The target is the Bola-like protein of Guillardia theta: MEKKQITPGLIENKLTQALDATLVKAEDLSDGCGMKFSILIVSPRFDGMPLVERHRAVHAALEKETPDIHALTLKCLTPQQHQAATAS

The starting antibody Fv, numbered sequentially along each chain, is: VH: QVKLQQSGAEFVKAGASVKLSCKTSGYPLTLIFIHWVKQSPGQGLEWIGEIYPASGSTNYNQKFKGKATLTVDKSSSTAYMHLNSLTSEDSAVYYCTSLKTRSDSWGQGTTVTVSS VL: DIELTQSPLSLPVSLGDQASISCTSSQSLLDENGDTSLHWYLQKPGQSPKLLIYTASKRASGVPDRFSGSGSGTDFTLKISRVEAADLGIYFCSQYVQTPLTFGGGTKLEIK

This is the structural model for those sequences.
């Protein structure tokens, strides 16, 4: 059985629903040996959640995809943190 | 507000097993981790591990691998910790907690007493 | 593992005194978003721990302003400006920059 290809759209849809996110931007950075992604996730639900837990929640939401992802870089922000980062 | 209600005290013999429960309410299961923390008499706090109830994904302190098993029943919003092969060193108060900042979110604790 | 060392282990006070409790980390508690993941708890006799201060300096909901936290990097302080009877108990610092989550050994605030 062939595996479903992992796309930025698939990632964005899954994380938006799982984390009640207001913004998910996934970028495919593939290196030819596997898949690489850089993902920005902004969610009000991250307020009060330690960064380690934010990362764990993303990995849990992508549990079926992560075995096929060679490298994954995450930025998990509250809307307030995202606003501060873009305003500077 | 997350609310955590733990099961009652356990008095068990060495070598036996025990299953502790932690019923959660007041928060979406996709947005909460349930942590378990051990407090031995006269000692500090030790993190046992965590479970993400929405998926059942777990992460354990290496010290407690093989001793503790964390599970969740999503239909009842109840997290469980199974402790096996009990010894007197396992006698402690066990807490479940969400570790949500800004508001208190610890269960009341469950005392486990292991007799020889 | 990140080790947290608290001092003093016991802090006898009179009601109305100031109290100061130290927590030192074996490595920086700064996360990649610029937050310091150092938290303070109070455990009163017979009760579960309750959050007082999160991210080094922010008071949890319902915590009086006589409690203040400060510090950065590896050295942190909890101050109580005017100790009340309700403040007696054991104070713990904790970190969640990385797993395993770790706690300081505790500081018992008690009456002289």
């Amino acid at each position: 059985m062939e595996k479903k290809q992992i796309t930025p759209g698939l990632i964005e849809n899954k994380l938006t629903q799982a984390l009640d996110a207001t913004l998910v931007k996934a970028e495919d950075l593939s290196d030819g040996c596997g898949m690489k992604f850089s993902i920005l996730i902004v969610s009000p639900r991250f307020d009060g959640m330690p960064l380690v837990e934010r990362h764990r929640a993303v990995h849990a939401a992508l549990e079926k995809e992560t075995p096929d992802i060679h490298a994954l870089t995450l930025k998990c922000l509250t809307p307030q943190q995202h606003q501060a980062a873009t305003a500077s | 507000q997350v609310k955590l209600q733990q099961s009652g005290a356990e008095f068990v013999k060495a070598g036996a097993s025990v299953k502790l429960s932690c019923k959660t309410s007041g928060y979406p299961l996709t947005l909460i981790f349930i942590h378990w923390v051990k407090q031995s008499p006269g000692q500090g706090l030790e993190w046992i591990g965590e479970i993400y109830p929405a998926s059942g994904s777990t992460n354990y302190n290496q010290k407690f691998k093989g001793k503790a098993t964390l599970t969740v029943d999503k239909s009842s919003s109840t997290a469980y910790m199974h402790l096996n092969s009990l010894t007197s060193e396992d006698s402690a108060v066990y807490y479940c907690t969400s570790l949500k900042t800004r508001s208190d979110s610890w269960g009341q604790g469950t005392t486990v007493t292991v007799s020889s | 593992d990140i080790e947290l060392t608290q001092s003093p282990l016991s802090l006898p006070v009179s009601l109305g005194d100031q109290a100061s409790i130290s927590c030192t980390s074996s490595q920086s508690l700064l996360d990649e978003n610029g937050d310091t993941s150092l938290h303070w708890y109070l455990q009163k006799p017979g009760q579960s721990p309750k959050l007082l201060i999160y991210t080094a300096s922010k008071r949890a909901s319902g915590v009086p302003d006589r409690f203040s936290g400060s510090g950065s990097g590896t050295d942190f302080t909890l101050k109580i400006s005017r100790v009340e009877a309700a403040d007696l108990g054991i104070y713990f610092c904790s970190q969640y920059v990385q797993t395993p989550l770790t706690f300081g050994g505790g500081t018992k605030l008690e009456i002289k």

None of these binders has been made or tested, and all structures and binding effects are computed predictions.

## Mutant 1: light-chain N33→W

Under light-chain N33→W, predicted binding is far worse. The asparagine rests against target L51 and hydrogen-bonds to the backbone of target C76. The mutant cannot be placed reliably on the target, so we can only infer that the bulky tryptophan suits this polar role poorly.

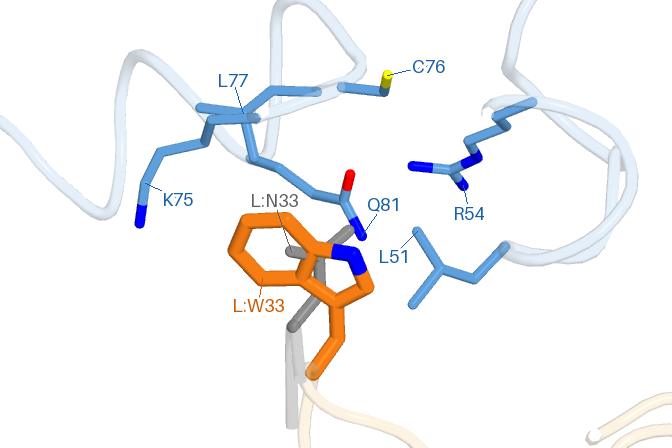
Light-chain N33→W near target L51, K75 and C76, with the old side chain gray, the new one orange and target residues blue. Only one of the repeated predictions is pictured each time, with dashes for its possible hydrogen bonds; only those that persist from model to model count as bonds in the text.

## Mutant 2: heavy-chain F33→M

Heavy-chain F33→M is predicted to reduce affinity sharply. The phenylalanine, in CDR-H1, lies against target E53 and R56. The methionine complex is too uncertain to interpret, but a flexible chain may support these long side chains less well than a flat ring.

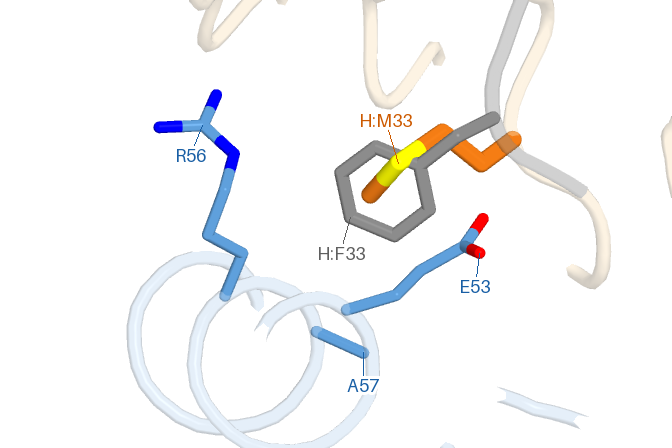
Heavy-chain F33→M beside target E53, R56 and A57.

## Mutant 3: heavy-chain F33→Y

Modelled binding by heavy-chain F33→Y trails far behind that of the running best. Tyrosine keeps the ring that meets target E53 and R56, yet no dependable bound structure emerges. Perhaps the added hydroxyl lacks room or is costly to bury.

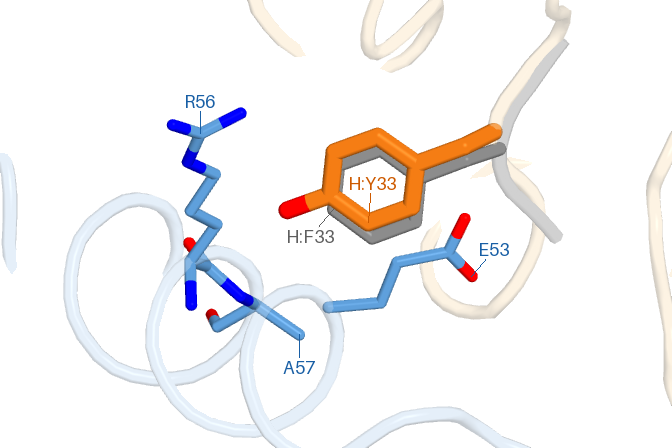
Heavy-chain F33→Y with target E53, R56 and A57.

## Mutant 4: heavy-chain S57→D

Built from the running best, heavy-chain S57→D is predicted to bind neither more strongly nor more weakly. The CDR-H2 serine only grazes target R56, whereas aspartate forms a salt bridge with it. The cost of stripping water from the charges may cancel their attraction.

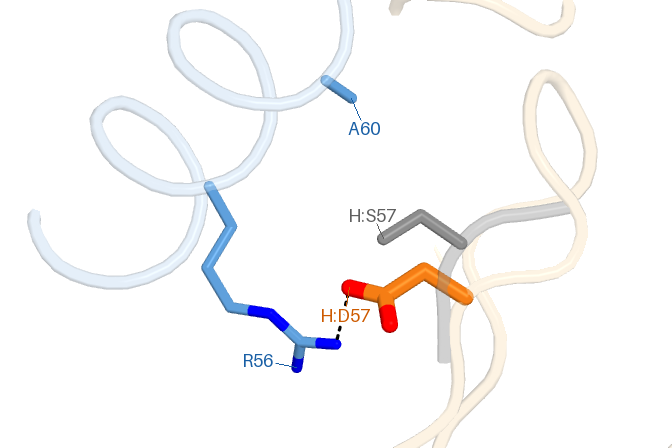
Heavy-chain S57→D near target R56 and A60.

## Mutant 5: heavy-chain T58→D

When heavy-chain T58→D is applied, binding is expected to stay about the same. Both residues merely brush target R56, so the new negative charge apparently finds little to do.

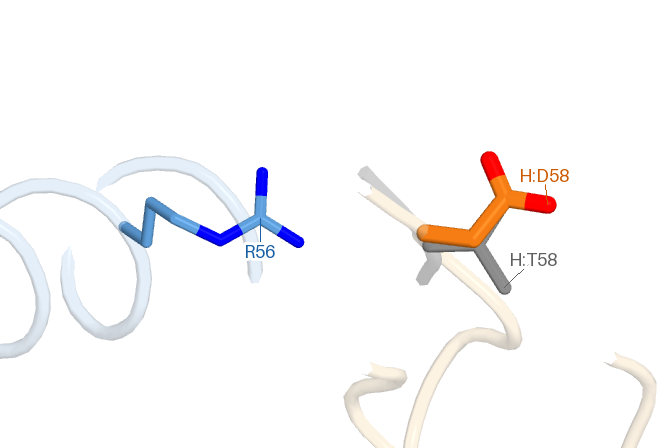
Heavy-chain T58→D beside target R56.

## Mutant 6: heavy-chain H35→Y

The computed outcome for heavy-chain H35→Y, against the running best, is a wash. Tyrosine preserves histidine's hydrogen bond to target E53 and adds packing there. Elsewhere, light-chain D35 gains a salt bridge with target R54, while heavy-chain T101 settles against target D47 but loses its backbone-to-backbone hydrogen bond with target G48. These changes may offset one another. The starting design remains the running best.

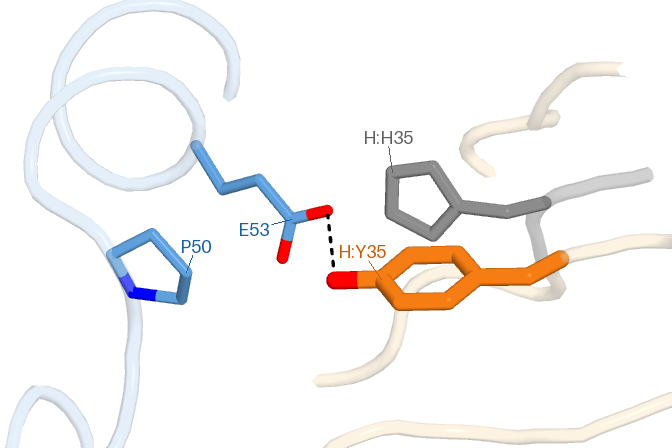
Heavy-chain H35→Y with target P50 and E53.

## Mutant 7: light-chain T99→S

Under light-chain T99→S, predicted binding is better. The CDR-L3 threonine makes glancing contact with target V52, and serine, one methyl group smaller, has no persistent target contact. The contacts do not explain the gain. This mutant becomes the running best.

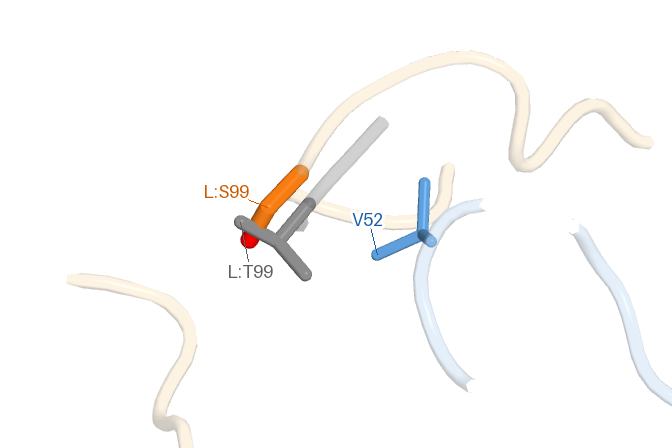
Light-chain T99→S near target V52.

## Mutant 8: heavy-chain Y52→T

Heavy-chain Y52→T greatly reduces modelled affinity. The CDR-H2 tyrosine covers target A57 and A60, whereas threonine only skims target R56 and A60. Heavy-chain F33 picks up contact with target A57, but heavy-chain S57 loses a hydrogen bond that it makes to target R56 in the running best. Alanines project little from a helix, so reaching them probably takes a large side chain.

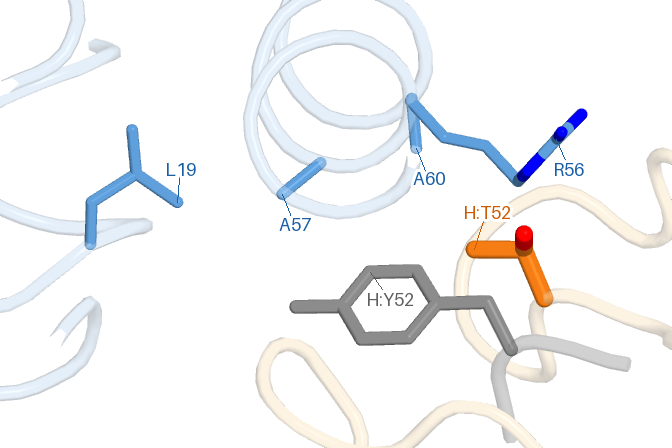
Heavy-chain Y52→T with target R56, A57 and A60.

## Mutant 9: heavy-chain F33→L

Predicted binding by heavy-chain F33→L falls far short of the running best, where phenylalanine nestles against target M49, E53 and R56. Leucine yields no trustworthy binding geometry. Taken with methionine and tyrosine, this suggests that neither hydrophobicity nor aromaticity alone suffices: the site seems to prefer an unsubstituted phenyl ring.

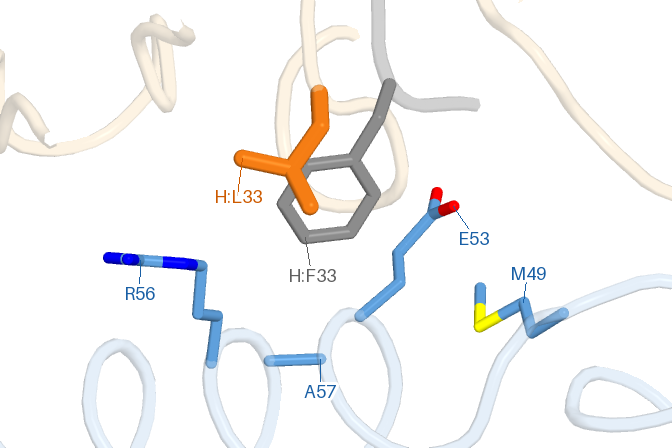
Heavy-chain F33→L among target M49, E53, R56 and A57.

## Mutant 10: light-chain Y96→H

Made from the running best, light-chain Y96→H is predicted to be much the weaker binder. The CDR-L3 tyrosine spans target P50, V52 and E53, where a loop enters a helix. Histidine retains only the proline contact, so its smaller, more polar ring probably covers too little of this patch.

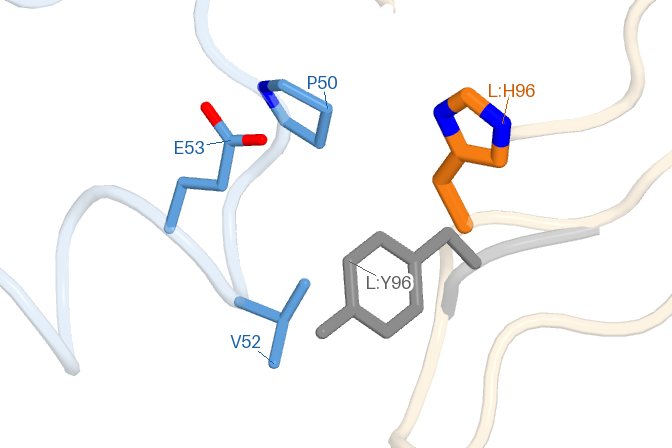
Light-chain Y96→H beside target P50, V52 and E53.

## Mutant 11: heavy-chain T101→I

When heavy-chain T101→I is applied, binding is expected to strengthen. This CDR-H3 position keeps its backbone-to-backbone hydrogen bond with target G48, and isoleucine also presses against that residue. Glycine leaves its backbone accessible, and covering it with a nonpolar group plausibly explains the gain, even though light-chain Y96 loses its packing against target E53. The mutation joins light-chain T99→S in the running best.

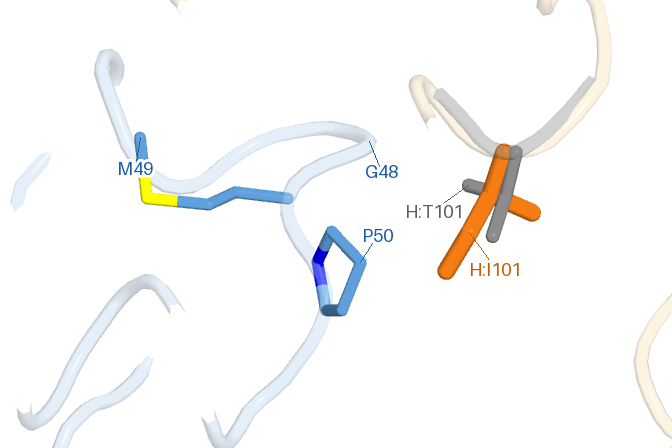
Heavy-chain T101→I with target G48, M49 and P50.

## Mutant 12: heavy-chain L99→M

Relative to the running best, the computed outcome for heavy-chain L99→M is a loss. The CDR-H3 leucine lightly touches target G48, P50 and E53, and methionine grazes only the first two. Heavy-chain E50 also stops packing against target R56. Branched leucine may therefore help indirectly, by holding its neighbours in place, and it stays.

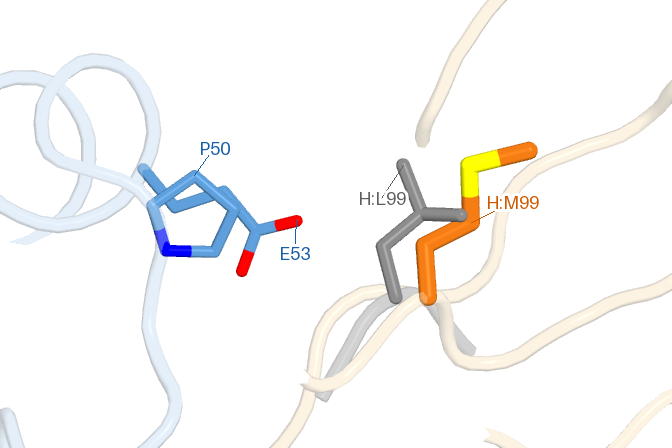
Heavy-chain L99→M near target P50 and E53.

## Mutant 13: heavy-chain I32→L

Under heavy-chain I32→L, predicted binding is essentially unaffected. Neither isomer makes lasting contact with the target, which fits a neutral exchange, even next door to the sensitive heavy-chain F33.

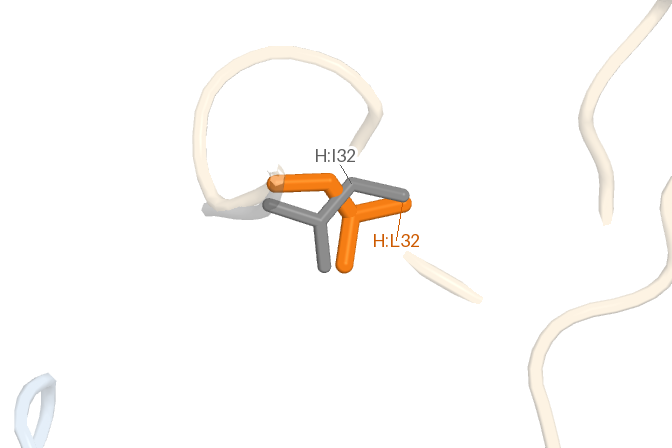
Heavy-chain I32→L, with no target residue near enough to draw.

## Mutant 14: heavy-chain K100→R

Heavy-chain K100→R is modelled as roughly affinity-neutral. Both basic residues hydrogen-bond to the backbone of target D47 and lie against target G48, so they appear interchangeable. Heavy-chain I101 gains contact with target M49, and heavy-chain E50 no longer sits close to the like-charged target E53, but no clear benefit follows.

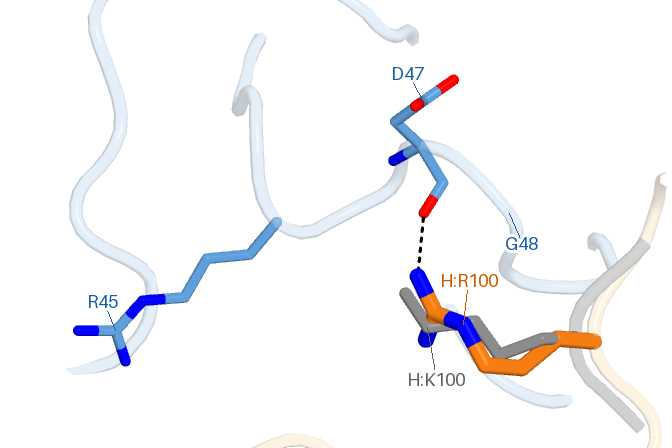
Heavy-chain K100→R with target R45, D47 and G48.

## Mutant 15: light-chain D35→E

Predicted binding by light-chain D35→E resembles that of the running best. There the CDR-L1 aspartate makes only marginal contact with target Q81, and glutamate does no more despite its extra methylene.

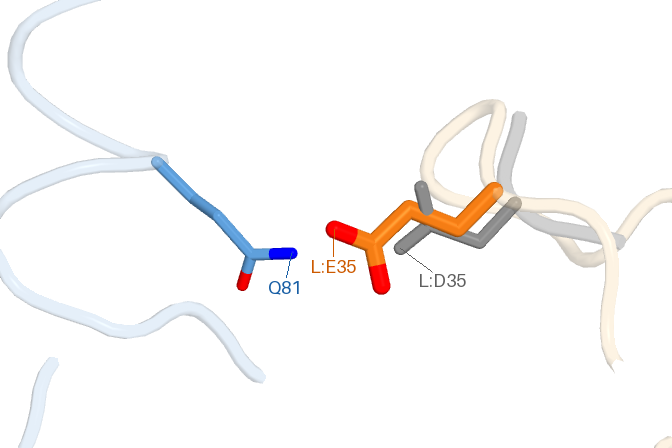
Light-chain D35→E near target Q81.

## Mutant 16: heavy-chain N59→M

Derived from the running best, heavy-chain N59→M is computed to bind about equally well. Asparagine and methionine both lean on target R56, suggesting that this contact does not require an amide.

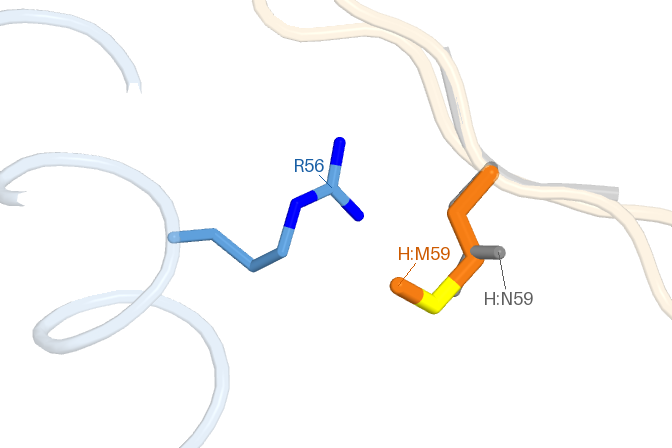
Heavy-chain N59→M beside target R56.

## What the predictions favor

The best design overall carries light-chain T99→S and heavy-chain T101→I. It is predicted to bind far better than the starting design, with moderate confidence in the modelled interface.

Its sequence is: VH: QVKLQQSGAEFVKAGASVKLSCKTSGYPLTLIFIHWVKQSPGQGLEWIGEIYPASGSTNYNQKFKGKATLTVDKSSSTAYMHLNSLTSEDSAVYYCTSLKIRSDSWGQGTTVTVSS VL: DIELTQSPLSLPVSLGDQASISCTSSQSLLDENGDTSLHWYLQKPGQSPKLLIYTASKRASGVPDRFSGSGSGTDFTLKISRVEAADLGIYFCSQYVQSPLTFGGGTKLEIK

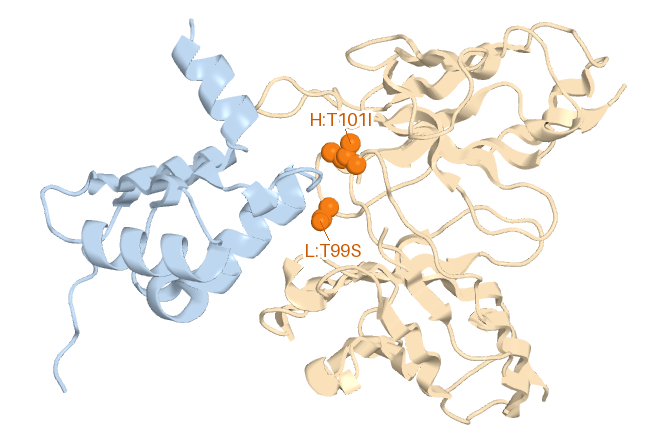
The final complex, with the target pale blue, the binder pale orange and the side chains changed by light-chain T99→S and heavy-chain T101→I as orange spheres.

The predictions favor aromatic cover along the target surface from P50 to A60. Heavy-chain F33 supplies a plain phenyl ring against target E53 and R56, heavy-chain Y52 reaches target A57 and A60, and light-chain Y96 covers target P50 and V52. At the adjoining loop, they favor nonpolar heavy-chain I101 with its backbone bond to target G48 intact. They also prefer serine to threonine at light-chain position 99, for reasons that remain unclear.

Polar partners complete the modelled interface. Heavy-chain H35 hydrogen-bonds to target E53, heavy-chain K100 to the backbone of target D47, and compact light-chain N33 to target K75 and the backbone of target C76. Heavy-chain E50 and R102 form salt bridges with target R56 and D47 respectively, though no mutant tests their importance.

The predictions argue against shrinking or reshaping the three aromatic side chains, placing tryptophan at light-chain position 33, and trading heavy-chain L99 for methionine. Extra negative charge near target R56 is tolerated but brings no predicted gain.